Client: The target is a bacterial YchJ family protein: MTMECPCGSGLAYEACCQPIITGATVAPTAEALMRARYSAYTQVELEFLNESLHPDSREDSDPEGARDWAENSTWHGLEIVGTTRGGAEHDEGEVEFVATYTHQGREQVYHEIASFERVEGRWTFKEGRPGVRKPTVREEPKIGRNDPCSCGSGRKFKKCCGA

The starting design is an 81-residue minibinder: MREVIEEIIDMIEEALDLFENNSAQRVLVYDFWQEYKDEISENEEVKRRFKKIAKRVSYGQSDLAKEELEEELEEFKEMLQ

Predicted structure:
């Protein structure tokens, strides 16, 4: 019985992410690597998660954090929001994605713009930044912690009226 | 340097209030880095500890991140003493 790939491509796992995770093939695009990394989290394939990191990022990695996230989450889905470059003919790119999961009984939404670089012919994950949240329609302007206090003291808000 | 450490303390306390919302925590920490990275980088120990927080929050593990945030909060408070 074939398993649908956890990444949500609609392909069987054995025809989508598994060959990339096992090393039988390389990811042809940054998106393919992103899908493989998501699937690796769902399957607790920690070696692949480490080996697919950009060399510059690998020394700063937190393998225990990655293990905890993979082992202690129930994954609900991956949505690829969009890509910038990252195609087969490129050497760099970004993939914006949303992953949903439950960790310790709490549903979470992980929205990230992940950057990728090709190193020696292989796509690698370099770093991520949070995706843009749309502001709420009724959000009132908020004074920032570091804005000058409205009282006119010249101090930062947090050190004056916001203390 | 004391001012940026006080700002980091306030940021960590805000992140602890957000522990059930990892997405909000990640935005908070990222925005703080963008605003204060020059000041944070003036001291290598401050930079190292801040980056430890940022990396831990990026993995989306609310309970582990909470314990780490509480530990780092105390470390930064000790730097002011």
């Amino acid at each position: 019985m074939t398993m649908e790939c956890p990444c949500g491509s609609g392909l069987a796992y054995e025809a989508c992410c598994q060959p990339i995770i096992t090393g039988a093939t390389v990811a042809p695009t940054a998106e393919a690597l992103m899908r493989a990394r998501y699937s690796a989290y769902t399957q607790v394939e920690l070696e692949f998660l480490n080996e697919s990191l950009h060399p510059d990022s690998r020394e700063d990695s937190d393998p225990e954090g990655a293990r905890d996230w993979a082992e202690n989450s129930t994954w609900h889905g991956l949505e690829i929001v969009g890509t910038t470059r990252g195609g087969a003919e490129h050497d760099e790119g970004e993939v914006e994605f949303v992953a949903t999961y439950t960790h310790q009984g709490r549903e979470q939404v992980y929205h990230e713009i992940a950057s990728f670089e090709r190193v020696e012919g292989r796509w690698t994950f370099k770093e991520g930044r949070p995706g843009v949240r749309k502001p709420t329609v009724r959000e009132e302007p908020k004074i920032g912690r570091n804005d000058p206090c409205s009282c006119g003291s010249g101090r930062k808000f947090k050190k004056c009226c916001g203390a | 340097m004391r001012e940026v450490i006080e700002e980091i303390i306030d940021m960590i306390e805000e992140a602890l209030d957000l522990f059930e919302n990892n997405s909000a925590q990640r935005v908070l920490v990222y925005d703080f880095w963008q605003e204060y990275k020059d000041e944070i980088s003036e001291n290598e120990e401050v930079k190292r500890r801040f980056k430890k927080i940022a990396k831990r929050v990026s993995y989306g593990q609310s309970d582990l991140a909470k314990e780490e945030l509480e530990e780092e909060l105390e470390e930064f408070k000790e730097m002011l003493q």

Consultant: Every gain, loss or unchanged result here, like every structure, is a computational estimate rather than a measurement.

Client: What does the first round, K55R in the binder's third helix, do?

Consultant: The prediction is essentially unchanged. The start has no reliable pose. Arg55 is modelled hydrogen-bonding to the target's Asp60 backbone and resting against Asp62, but the start remains the current lead.

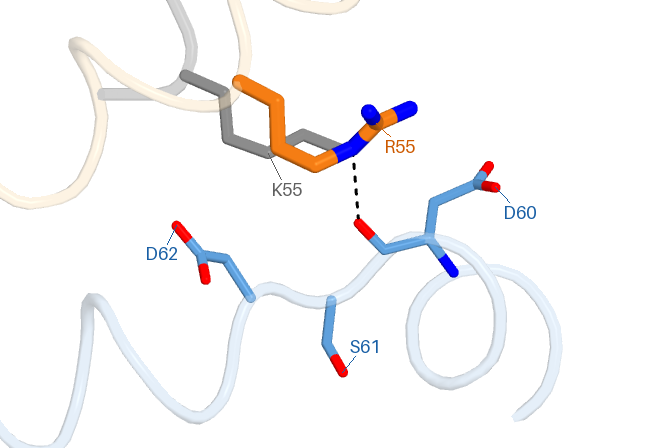
K55R near target Asp60, Ser61 and Asp62, with the old side chain gray, the new one orange and target residues blue. Here and below, any dashes link polar atoms that lie close in one sampled model; the text counts only contacts that most of the models share.

Client: And E7L, in the first helix?

Consultant: Again the predicted effect is neutral, and the edit is dropped. Neither glutamate nor leucine gives a dependable placement, so there are no contacts to compare.

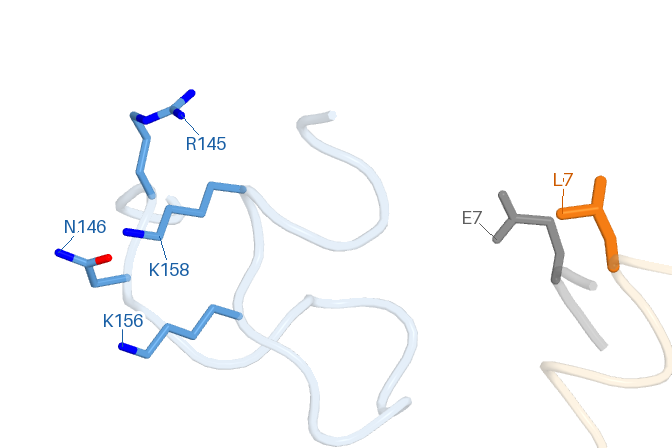
E7L beside target Asn146, Lys156 and Lys158.

Client: What about N21K in the first helix, with A24D in the following loop?

Consultant: That is a large predicted gain, and it becomes the current lead. The binder now takes a defined pose, yet neither Lys21 nor Asp24 touches the target consistently. Their contacts don't explain the gain, and neither edit can be credited alone.

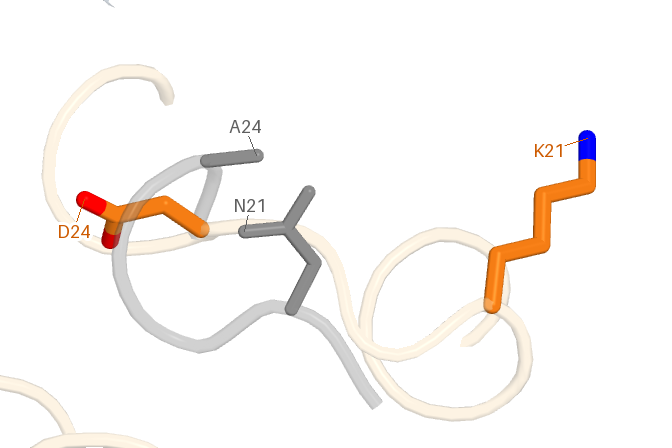
N21K and A24D, with the old binder laid onto the new pose.

Client: How does R56N, in the third helix, fare?

Consultant: It brings a large predicted loss. Binder Arg56 forms salt bridges with target Asp62 and Glu64, and with asparagine the pose becomes uncertain. A short, neutral amide presumably cannot replace a long cation at this acidic patch.

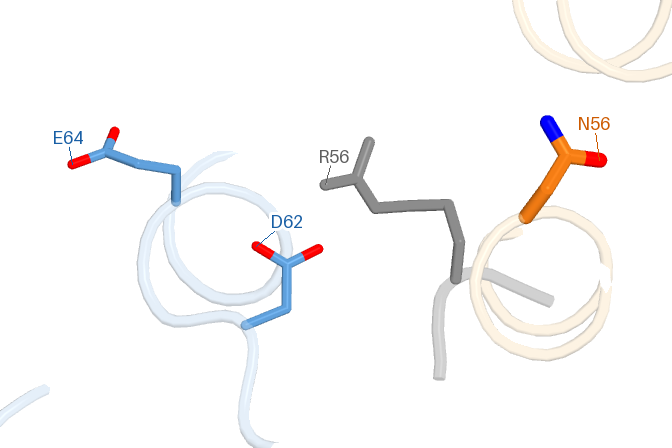
R56N near target Asp62 and Glu64.

Client: Suppose R56M is paired with E14K in the first helix?

Consultant: Another large loss is predicted, with no settled pose. Methionine has length but no charge for the target's two acids, while E14K removes a salt bridge to target Arg145. This round cannot separate the two edits.

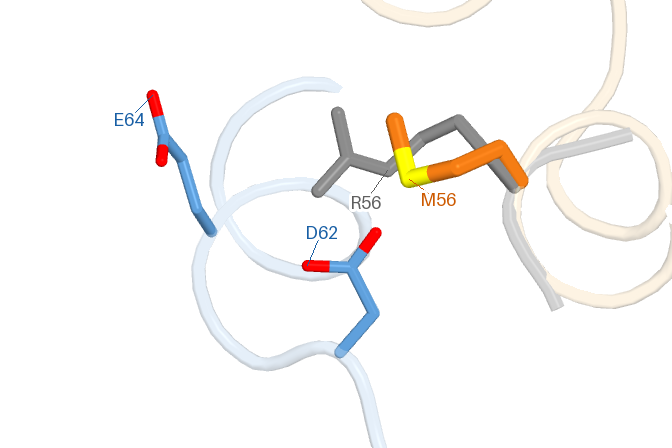
R56M near target Asp62 and Glu64.

Client: What happens with R26Q, in the second helix?

Consultant: The predicted loss is large. Binder Arg26 lies against target Tyr110 and hydrogen-bonds to the backbone of His111, both on a strand. Glutamine can also donate hydrogen bonds, but gives no reliable pose, perhaps for lack of reach or charge.

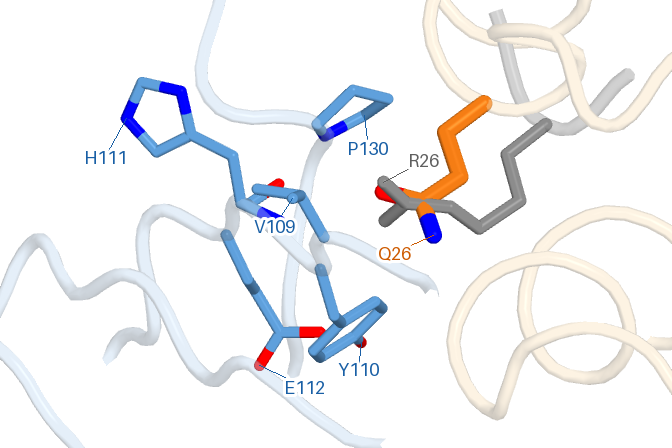
R26Q beside target Tyr110, His111 and Glu112.

Client: And R26I at the same position?

Consultant: It too is a large predicted loss, with the placement unresolved. Isoleucine's side chain cannot make the hydrogen bond to target His111. With both polar and hydrophobic replacements losing, this site seems to favor arginine's long, charged side chain.

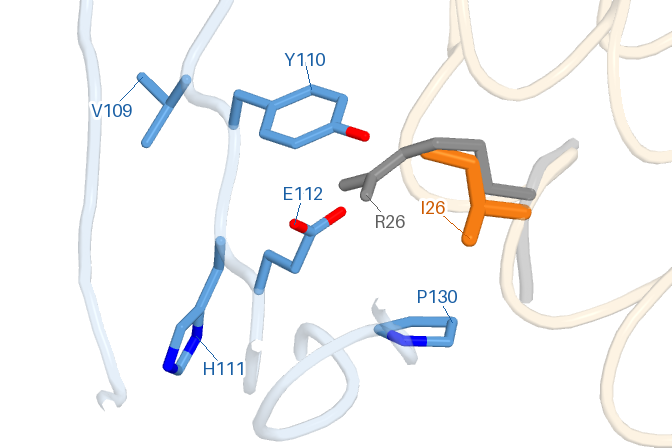
R26I laid onto the earlier design's pose, near target Tyr110, His111 and Glu112.

Client: What does Q61V do, in the loop after the third helix?

Consultant: It yields a predicted gain and joins the current lead. Binder Gln61 hydrogen-bonds to target Arg106. Valine instead nestles against Arg106, keeping the packing and backbone hydrogen bond with target Gln108. Binder Asp63 also gains a salt bridge to Arg106, so the smaller side chain may free that arginine for a charged partner.

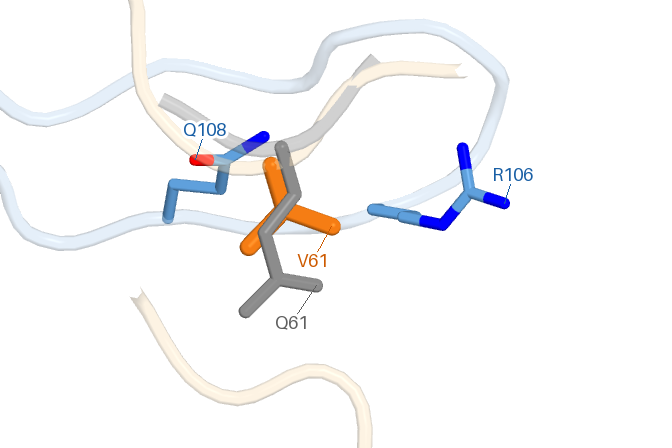
Q61V beside target Arg106 and Gln108.

Client: How about E7Q in the first helix with Y59D in the third?

Consultant: Together they produce a large predicted loss and no dependable pose. Binder Glu7 pairs with target Lys156 and Lys158. Binder Tyr59 hydrogen-bonds to the target's Asp62 backbone and fits against Asp62, Gly65, Ala66 and Trp69. The edits remove a charge and swap a broad ring for an acid near another acid; either could be responsible.

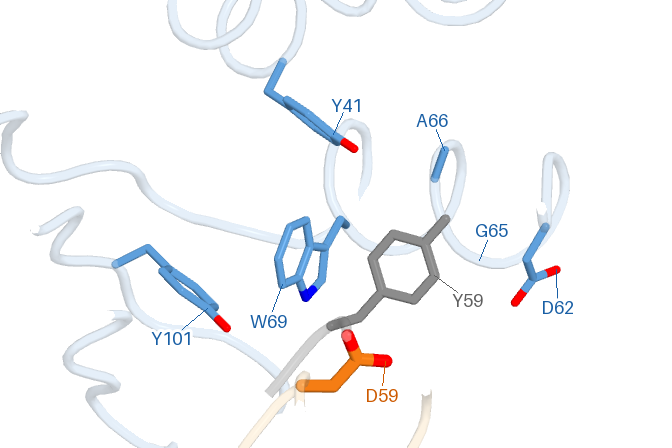
Y59D among target Asp62, Gly65, Ala66 and Trp69.

Client: What comes of L64I, in the fourth helix?

Consultant: A large predicted loss. Leucine and isoleucine both rest against target Asp68, so the contacts offer no explanation. Isoleucine's branching near the backbone may suit the helix less well.

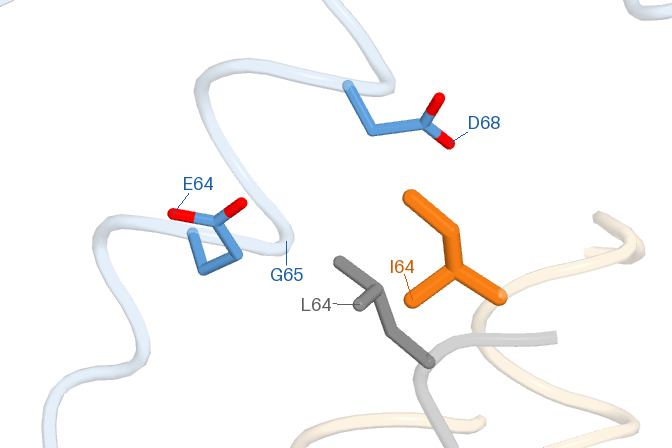
L64I near target Glu64, Gly65 and Asp68.

Client: What if K55R is made in the current lead?

Consultant: This time a gain is predicted, and the edit is carried forward. Binder Lys55 touches target Asp60 and hydrogen-bonds to its backbone, whereas Arg55 only grazes Asp60, Ser61 and Asp62. Those contacts don't account for the gain, but the round shows that an edit's effect can depend on the surrounding design.

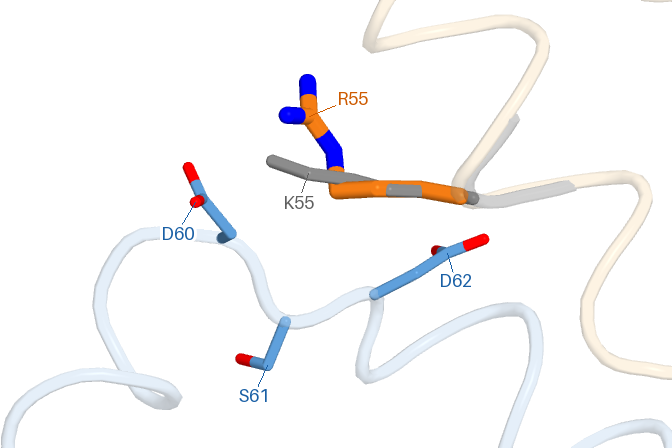
K55R beside target Asp60, Ser61 and Asp62.

Client: And changing that residue with R55Y?

Consultant: That gives a large predicted loss. Arginine's light contact with the target's acidic loop gives way to an uncertain pose. Positive charge may matter there even without a steady salt bridge.

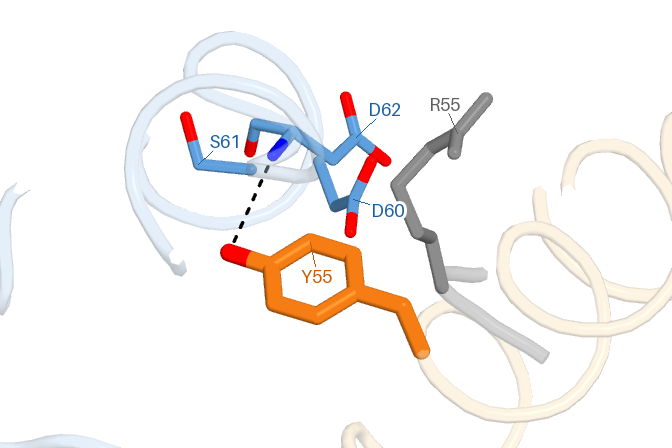
R55Y beside target Asp60, Ser61 and Asp62.

Client: How does V27W, in the second helix, turn out?

Consultant: As a predicted loss. Binder Val27 sits against target Pro130. Tryptophan keeps that contact, reaches target Gly131 and Arg133, and hydrogen-bonds to the Gly131 backbone, while binder Arg55 gains a hydrogen bond to the target's Asp60 backbone. The added contacts don't explain a loss, though the bulky ring may be awkward to accommodate.

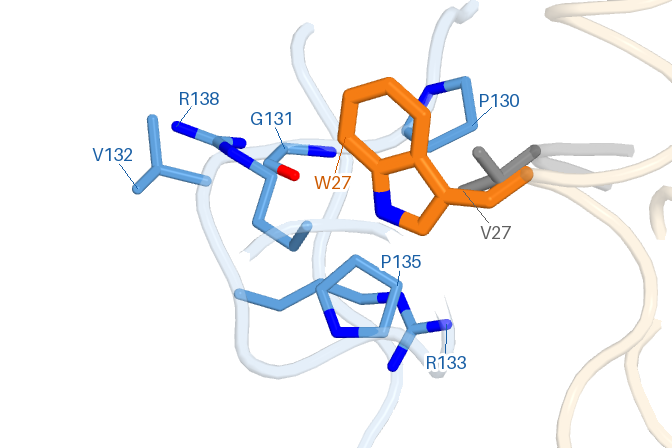
V27W near target Pro130, Gly131 and Arg133.

Client: What about R55K together with L64E?

Consultant: The pair shows a large predicted loss. Binder Leu64 leans on target Glu64 and Asp68; the new glutamate hydrogen-bonds to target Gln104 but puts negative charge near Asp68. Lys55 bonds to the target's Asp60 backbone, and binder Tyr59 and Val61 gain backbone hydrogen bonds. However, binder Asn22 loses its bond to target Gln108, Arg26 its salt bridge to target Glu112, and Arg56 its packing against target Asp62. Repulsion plausibly adds to the cost of undoing K55R.

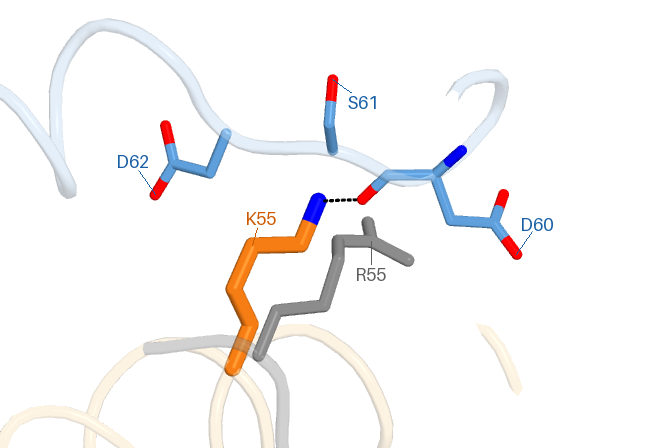
R55K near target Asp60, Ser61 and Asp62.

Client: What is the effect of N22Q, in the loop after the first helix?

Consultant: The predictions show a large loss. Binder Asn22 touches target Arg106 and hydrogen-bonds to Gln108 and the Glu107 backbone. Glutamine has the same amide but gives no reliable pose, suggesting that its extra carbon spoils the fit along this strand.

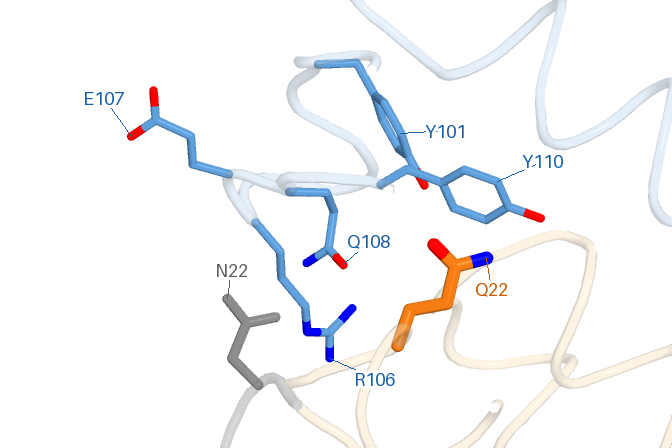
N22Q laid onto the earlier design's pose, near target Arg106, Glu107 and Gln108.

Client: And L64D on its own?

Consultant: A large loss is predicted here too. Leucine's packing is replaced by an acid close to target Asp68. Binder Val61 gains a backbone hydrogen bond to target Gln108, but Asn22 loses its bond to that residue, and Arg56 loses its packing against target Asp62 and its salt bridge to target Glu64. Repulsion fits both acidic variants, while isoleucine's loss suggests that shape matters as well.

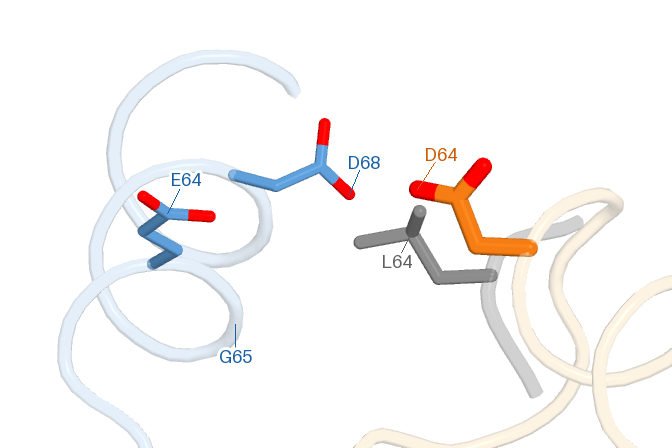
L64D near target Glu64, Gly65 and Asp68.

Client: What do D10E and E14K, both in the first helix, do?

Consultant: They leave the prediction about level, so the current lead stands. Binder Asp10 forms a salt bridge with target Lys158, and Glu14 just brushes target Arg145. Neither replacement holds a lasting contact, so these interactions look dispensable. That points to R56M as the likelier cause of the earlier loss with E14K, although the background differs.

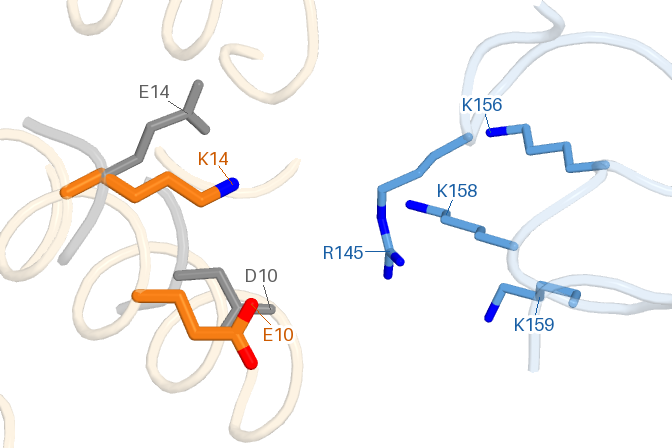
D10E and E14K near target Arg145, Lys156 and Lys158.

Client: Which design comes out best overall?

Consultant: The one carrying N21K, A24D, Q61V and K55R, a large predicted gain over the start with a confidently modelled interface: MREVIEEIIDMIEEALDLFEKNSDQRVLVYDFWQEYKDEISENEEVKRRFKKIARRVSYGVSDLAKEELEEELEEFKEMLQ

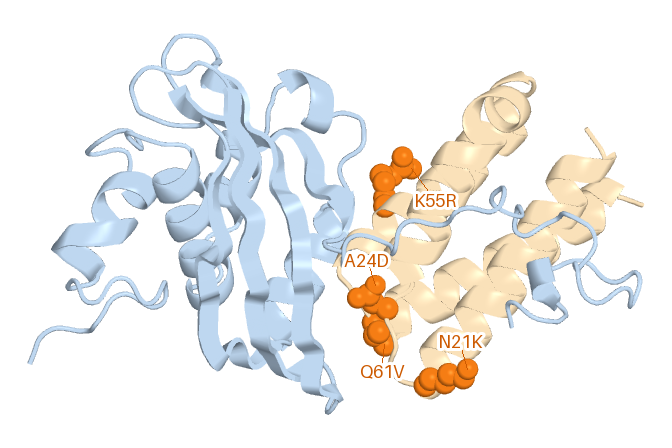
The final complex, with the target pale blue, the binder pale orange and side chains that differ from the start as orange spheres.

Client: So what does this target want from a binder?

Consultant: The predictions favor arginines at binder positions 55 and 56, facing the target's acidic stretch from Asp60 to Glu64. Along the target's strand from Arg106 to Glu112, they favor a short amide at binder position 22, arginine at 26 and compact valine at 61, with Asp63 pairing with target Arg106. Leucine is preferred at 64, against the target's helix, and valine over tryptophan at 27, against target Pro130.

Binder Tyr59, near target Trp69, and Glu7, paired with target Lys156 and Lys158, look worth keeping, though they are only changed together. So do binder Lys21 and Asp24, despite lacking steady contacts.

The predictions disfavor removing the positive charge at binder positions 26, 55 or 56, placing an acid near target Asp68, and adding bulk at 27. Even conservative swaps such as N22Q and L64I bring large predicted losses.